# Nanobody substitutions against DnaJ-like protein subfamily C member 3

Target sequence: MRTFNQFFSPLHLIFFGLELRIVVVSSKLSSVEIENHLEQGRKLLSSGQLSDALTHYHAAVEGDPDNFLTYFKRATVFLAMGRSKSALPDLDRVLELKPDFFQARLQRGNLLLKQGRLDEAHIDYEAVVG

Starting nanobody binder, numbered sequentially along the chain: QVQLQESGGGLVQAGGSLRLSCAASRSISGMNLMNWYRQPPGMQRELVATIFGFGVTVYADSVKGRFTISRDRARNTVYLQMNSLKPEDTGVYYCNAIRLSIDGLDKYEYWGQGTQVTVSS

Modelled complex:
Amino acid sequence: MRTFNQFFSPLHLIFFGLELRIVVVSSKLSSVEIENHLEQGRKLLSSGQLSDALTHYHAAVEGDPDNFLTYFKRATVFLAMGRSKSALPDLDRVLELKPDFFQARLQRGNLLLKQGRLDEAHIDYEAVVG
Amino acid sequence: QVQLQESGGGLVQAGGSLRLSCAASRSISGMNLMNWYRQPPGMQRELVATIFGFGVTVYADSVKGRFTISRDRARNTVYLQMNSLKPEDTGVYYCNAIRLSIDGLDKYEYWGQGTQVTVSS
């Protein structure tokens, strides 16, 4: 504490402590915790509680950001809520992680078609069948 | 489940036409896409044409301009109009349909029995 006040102001120590807390808070969840969020999200989605399901899928994405399925599940809830603009970045991320994921290609193709983005939609549709 | 029944195959001379039908036992309005595949003699099955739920169509390069996929939702039927037939179009033609679950995660796939198309030179 006293030596940190000389080289690191109280702001530096607080900031370093906030960094540690942020890192700990933002660190990946355990596989069990992520599975629990996915299961709760699924149950809430099946009961029509879309906002609550979304909260769990947000946590799943944050805890497992390289898992294409977390993004796809979140995109599906956004689509069920009619939030197409929010779903599109998630579908983009799914296809960055797994370019041949049939379901995401089809859903993004449909979304782009409904937005009048015909050439982009056609690329996705061809990838579904290709 | 969903049953698919193809019809309209047969023997035809090169340059001729055939129209294949694929009747579904249930509404096709819920299908995300429907396909025609073909299996030439001694070869692997290959995609011929696709129609998506919103009506976009995609064709194999070998059939573009000669074949047309279409559907009649009221009759729960998908068609393949085949014009300017060539001997290399010979094969068993299969109807295929794909439906996703409501959450989009599960894929349900249905196949017909196939109908023979033979194009003589």

All structures and binding outcomes here come from computation rather than measurement.

## Mutant 1

Problem: If p.Thr50Met goes into the binder's CDR2, is the predicted complex more or less stable?

Solution: Far less stable. Thr50 rests against target Val129, whereas with methionine the binder has no reliably modelled position on the target. The longer side chain may not fit where the short threonine does. The starting sequence remains the working design.

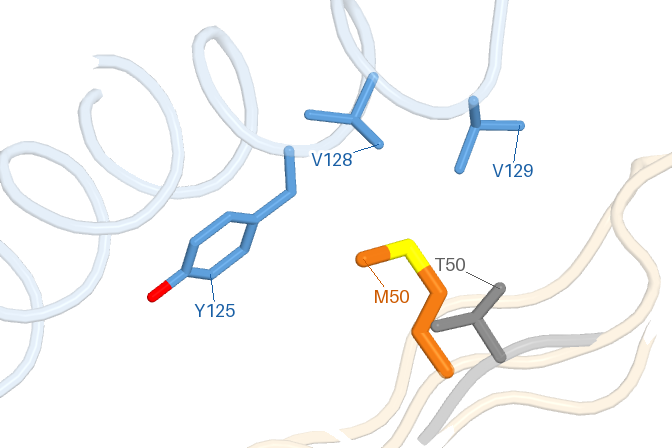
The p.Thr50Met site with target Tyr125, Val128 and Val129, showing the old side chain in gray, the new in orange and target residues in blue. Dashes in these pictures mark polar contacts in a single prediction; the text goes by what most predictions agree on, which may be fewer bonds.

## Mutant 2

Problem: Tell me plainly, does p.Phe54Leu in CDR2 help or harm predicted binding?

Solution: It helps, and joins the working design. Both side chains lie against target Asn110, Leu113 and Lys114, so the contacts do not explain the gain. Leucine may simply fit this helical surface more comfortably than a flat ring.

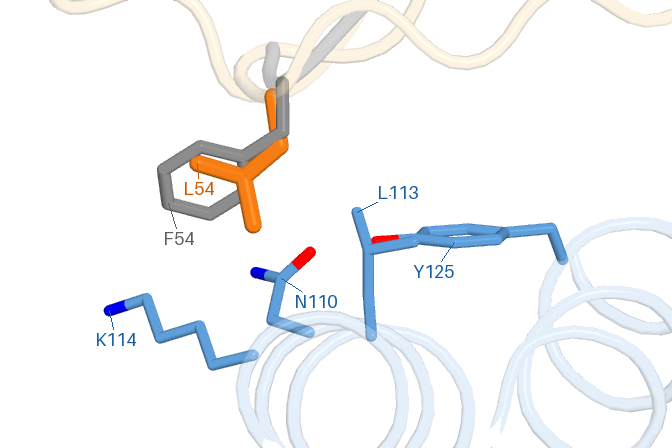
The p.Phe54Leu substitution beside target Asn110, Leu113, Lys114 and Tyr125.

## Mutant 3

Problem: A colleague expects p.Leu100Gln, p.Ile102Val and p.Gly104Asn, together in CDR3, to weaken binding. Do the predictions agree?

Solution: Yes, predicted binding is weaker, and the working design stands. Leu100 touches target Phe102, Gln103 and Leu106, while polar glutamine keeps only Gln103. Binder position 102 has no lasting contact either way, and Asn104 loses glycine's faint touch on target Phe72 and Gln103. Lost hydrophobic contact or a less flexible loop could be responsible, but the substitutions are not tested separately.

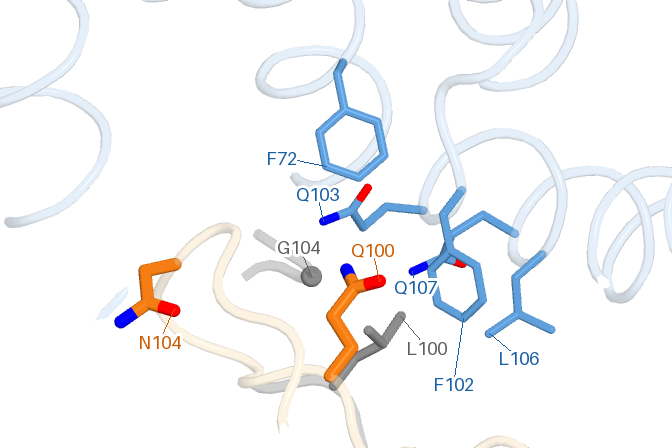
The p.Leu100Gln and p.Gly104Asn substitutions with target Phe72, Phe102, Gln103, Leu106 and Gln107.

## Mutant 4

Problem: Is p.Phe52Val in CDR2 predicted to be harmful or helpful?

Solution: Very harmful, apparently, so Phe52 stays. Its ring spans a hydrophobic patch formed by target Leu106, Tyr125, Val128 and Val129. Valine reaches only Tyr125, probably leaving much of that patch uncovered.

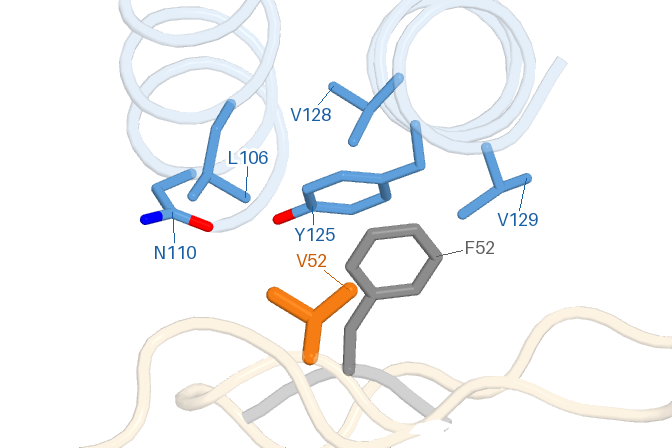
The p.Phe52Val substitution among target Leu106, Asn110, Tyr125, Val128 and Val129.

## Mutant 5

Problem: With p.Phe52Leu at the same position, would the modelled complex be more or less stable?

Solution: Much less stable, and the working design is unchanged. Although larger than valine, leucine also retains only target Tyr125 and misses Leu106, Val128 and Val129. Hydrophobicity alone seems insufficient here without the breadth of the aromatic ring.

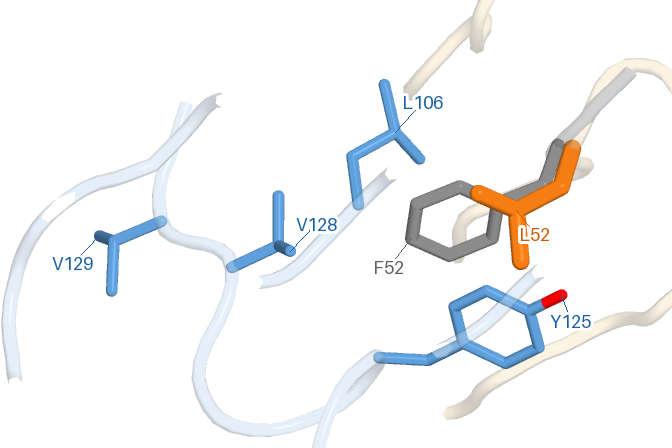
The p.Phe52Leu substitution facing target Leu106, Tyr125, Val128 and Val129.

## Mutant 6

Problem: Put plainly, does p.Val58Ile in CDR2 help or harm the binder's computed affinity?

Solution: It helps, and is carried forward. Val58 only grazes target Glu126 and Val129 in the working design. Isoleucine settles against both and also reaches Tyr125. Its extra carbon probably closes a small gap while preserving valine's branching next to the backbone.

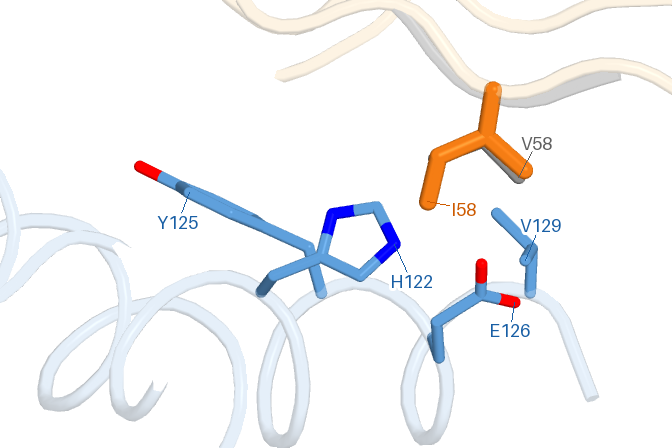
The p.Val58Ile substitution near target His122, Tyr125, Glu126 and Val129.

## Mutant 7

Problem: Is it true, as my colleague thinks, that p.Leu54Ile in CDR2 lowers predicted affinity?

Solution: Yes, the prediction sides with your colleague, and Leu54 is retained. Isoleucine keeps target Leu113 and Lys114 but loses Asn110, and nearby binder Val56 loses its contact with target Leu113. Leucine and isoleucine are the same size, so the earlier branch point of isoleucine is the likely difficulty.

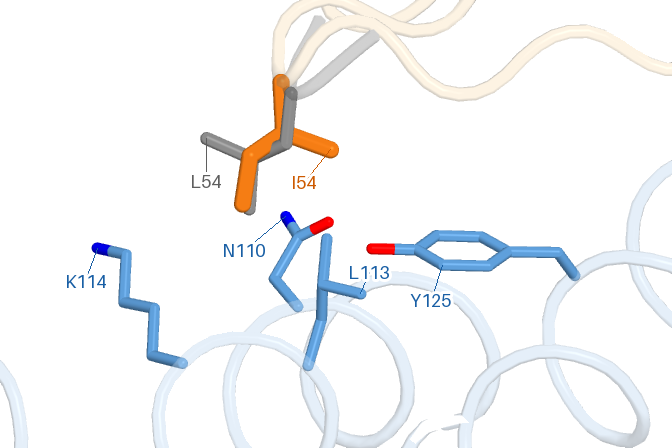
The p.Leu54Ile substitution alongside target Asn110, Leu113, Lys114 and Tyr125.

## Mutant 8

Problem: In the model, is p.Ile98Val in CDR3 harmful or helpful?

Solution: Neither, apparently. Both residues touch target Phe102, which suggests that isoleucine's extra carbon adds little at this position. The working design keeps Ile98.

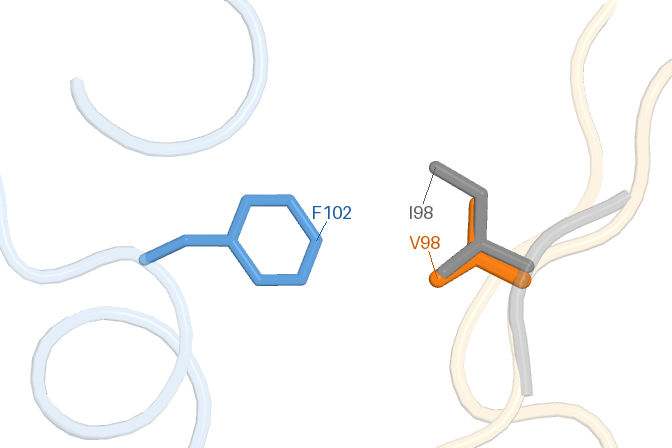
The p.Ile98Val substitution next to target Phe102.

## Mutant 9

Problem: If the binder takes p.Met31Phe in CDR1 with p.Leu105Val and p.Lys107Phe in CDR3, is the predicted complex more or less stable?

Solution: More stable, and all three enter the working design. Position 31 has no persistent target contact before or after. Val105 keeps leucine's contacts with target Phe72 and Lys73 and its backbone hydrogen bond to Gln103, while adding Leu69. Phe107 replaces a charged side chain with a ring against target Phe102.

Elsewhere, binder Asp103 gains a salt bridge to target Lys73, and binder Leu100 loses target Gln103. CDR3 may be settling into a better fit, but no single substitution can be credited.

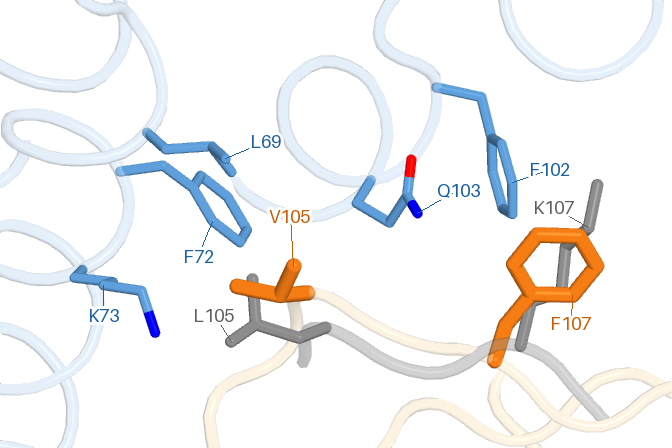
The p.Leu105Val and p.Lys107Phe substitutions with target Leu69, Phe72, Lys73, Phe102 and Gln103.

## Mutant 10

Problem: Tell me plainly, does combining p.Leu33Tyr in CDR1, p.Ile58Trp in CDR2 and p.Val105Pro in CDR3 help or harm predicted binding?

Solution: It harms it greatly, and none is kept. The model can no longer place the binder with confidence. Beforehand, Leu33 brushes target Leu106 and Val128, Ile58 meets Tyr125, Glu126 and Val129, and Val105 meets Leu69, Phe72 and Lys73.

The bulky rings could crowd the interface. Proline restricts the backbone and lacks an amide hydrogen, so it could disturb the hydrogen bond to target Gln103. Which substitution matters most is unresolved.

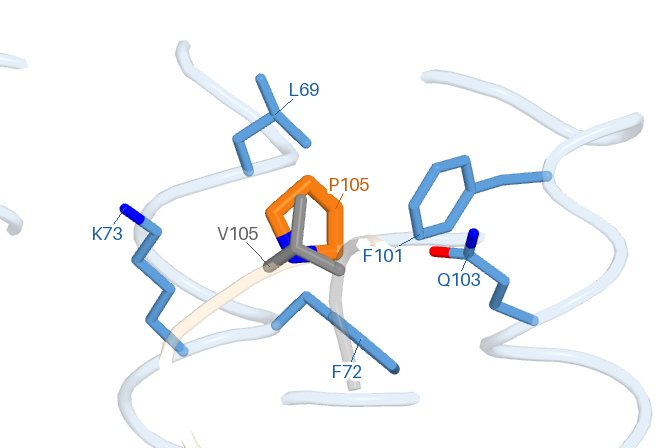
The p.Val105Pro site with target Leu69, Phe72, Lys73, Phe101 and Gln103.

## Mutant 11

Problem: My colleague thinks p.Phe107Tyr in CDR3 binds more poorly than the working design. What does the model say?

Solution: Predicted binding is comparable, so Phe107 stays. Either ring sits against target Phe102, and tyrosine's hydroxyl finds no new partner.

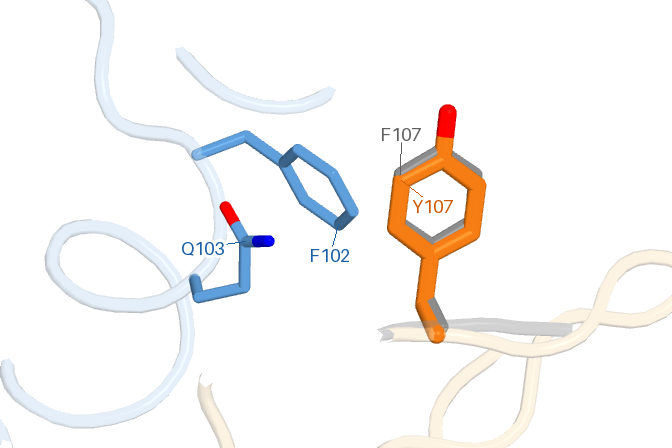
The p.Phe107Tyr substitution near target Phe102 and Gln103.

## Mutant 12

Problem: Is p.Phe107Trp expected to be harmful or helpful?

Solution: Neither, apparently, and it is not adopted. Tryptophan keeps target Phe102 and extends to Gln103 without a predicted benefit. This position seems to have room for different aromatic rings, and an added contact need not mean an improvement.

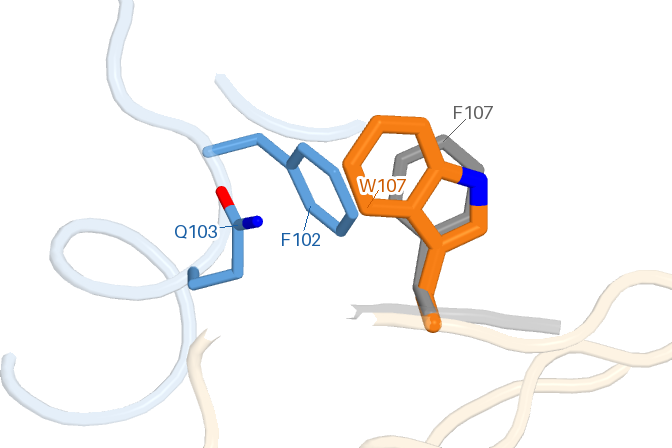
The p.Phe107Trp substitution beside target Phe102 and Gln103.

## Mutant 13

Problem: Would p.Asn32Glu in CDR1, p.Val56Pro in CDR2 and p.Glu109Asp in CDR3 together make the computed complex more or less stable?

Solution: It is about equally stable, and the working design stands. Glu32 touches target Leu106 as asparagine does, and Pro56 preserves valine's contacts with target Leu113 and Tyr125, plausibly because it too is compact and nonpolar. Position 109 has no steady partner in either form. Binder Leu100 loses target Phe102 without an evident net cost.

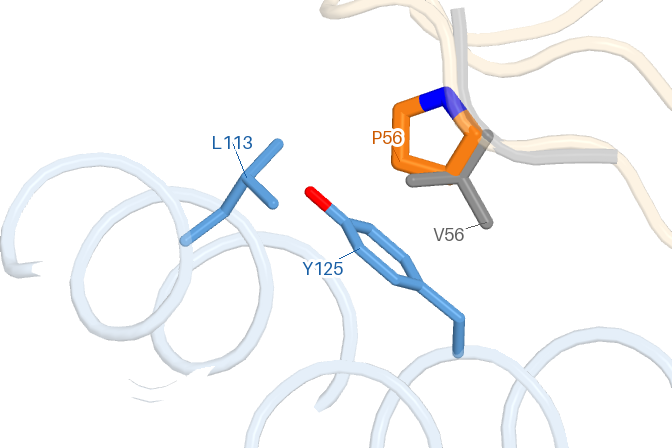
The p.Val56Pro substitution with target Leu113 and Tyr125.

## Mutant 14

Problem: In plain terms, does p.Phe52Asp in CDR2 help or harm modelled binding?

Solution: It harms it severely, so Phe52 remains. No dependable bound arrangement emerges. Aspartate removes the ring covering target Leu106, Tyr125, Val128 and Val129, and would bring a charge onto that hydrophobic surface. Shedding water there is probably costly, on top of the lost coverage seen with valine and leucine.

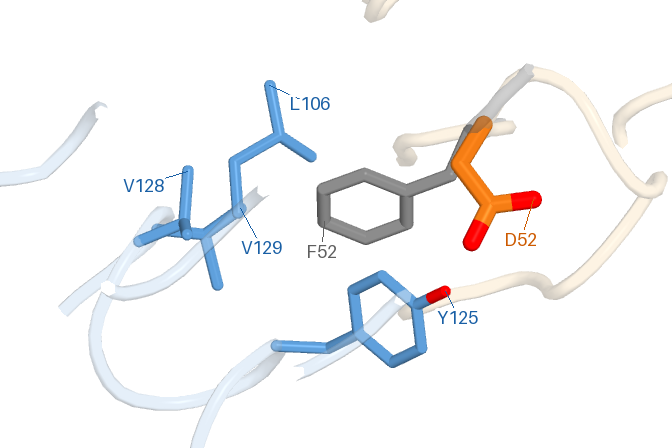
The p.Phe52Asp mutant laid onto the earlier design's pose, with target Leu106, Tyr125, Val128 and Val129.

## Mutant 15

Problem: Is my colleague right to expect weaker binding from p.Gly30Ser and p.Asn32Glu in CDR1 combined with p.Leu100Ser in CDR3?

Solution: No, predicted binding is comparable, and the working design is unchanged. Position 30 still makes no regular contact, and Glu32 maintains the one with target Leu106. Ser100 gives up leucine's contacts with target Phe102 and Leu106, but binder Phe107 now reaches target Gln103 and Leu106.

That ring may compensate for the missing leucine. Mutant 3, which also has a polar residue at 100, lacks Phe107, though its other substitutions make the comparison uncertain.

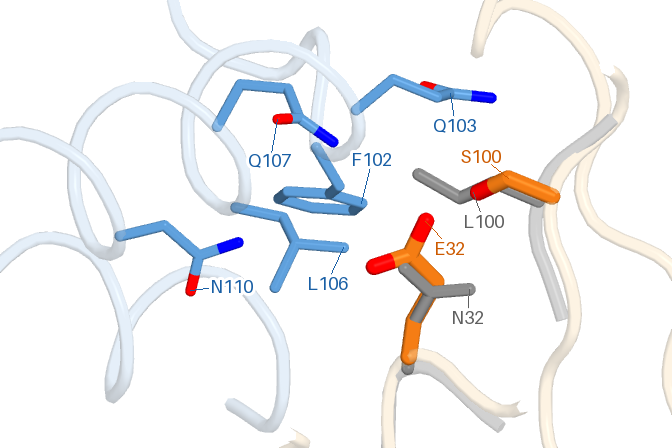
The p.Asn32Glu and p.Leu100Ser substitutions with target Phe102, Gln103, Leu106, Gln107 and Asn110.

## Mutant 16

Problem: Is p.Leu33Ile in CDR1 harmful or helpful to predicted binding?

Solution: Neither, apparently, so Leu33 is kept. Leucine only skims target Leu106 and Val128, while isoleucine lies more firmly against Phe102 and Leu106. The closer contact brings no clear gain, perhaps because other binder residues already cover both.

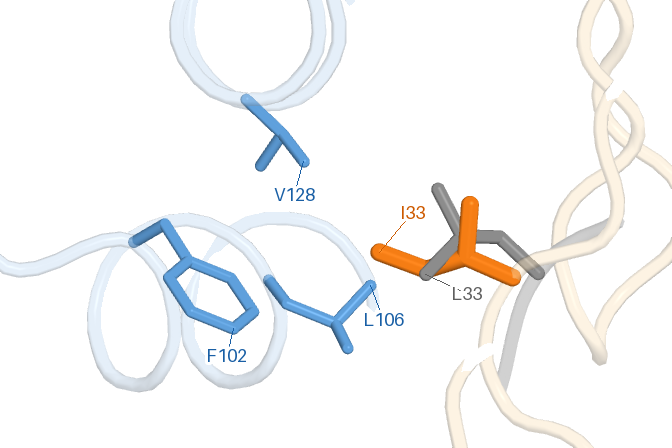
The p.Leu33Ile substitution near target Phe102, Leu106 and Val128.

## The overall best design

Mutant 9 is the best, carrying p.Met31Phe, p.Phe54Leu, p.Val58Ile, p.Leu105Val and p.Lys107Phe. It is predicted to bind far better than the starting nanobody, with a confidently modelled interface.

Final sequence: QVQLQESGGGLVQAGGSLRLSCAASRSISGFNLMNWYRQPPGMQRELVATIFGLGVTIYADSVKGRFTISRDRARNTVYLQMNSLKPEDTGVYYCNAIRLSIDGVDFYEYWGQGTQVTVSS

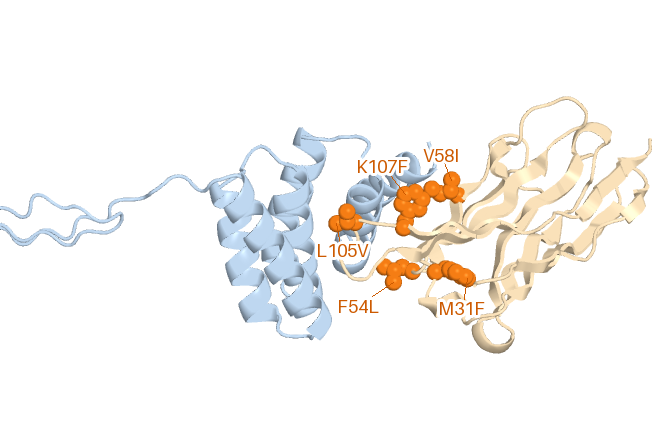
The whole final complex, with the target pale blue, the binder pale orange and side chains that differ from the start as orange spheres.

## What this target wants from a binder

The predictions favor close hydrophobic coverage of the target's helices. The clearest preference is for binder Phe52 over target Leu106, Tyr125, Val128 and Val129. Around it, they favor a short residue at 50 against target Val129, leucine at 54 against Asn110, Leu113 and Lys114, and isoleucine at 58 against Tyr125, Glu126 and Val129. Compact, nonpolar Val56 and framework Leu47 complete this surface.

In CDR3, the favored design sets Val105 against target Leu69, Phe72 and Lys73, with a backbone hydrogen bond to Gln103. Binder Asp103 forms a salt bridge with target Lys73 and a backbone hydrogen bond to Thr76. An aromatic residue at 107 covers target Phe102, with phenylalanine, tyrosine and tryptophan faring alike. Binder positions 32, 33, 98 and 100 appear to tolerate some variation.

The predictions argue against smaller or charged residues at 52, methionine at 50 and isoleucine at 54. They also disfavor Tyr33 with Trp58 and Pro105, and Gln100 with Val102 and Asn104, although those binder substitutions are judged only as combinations.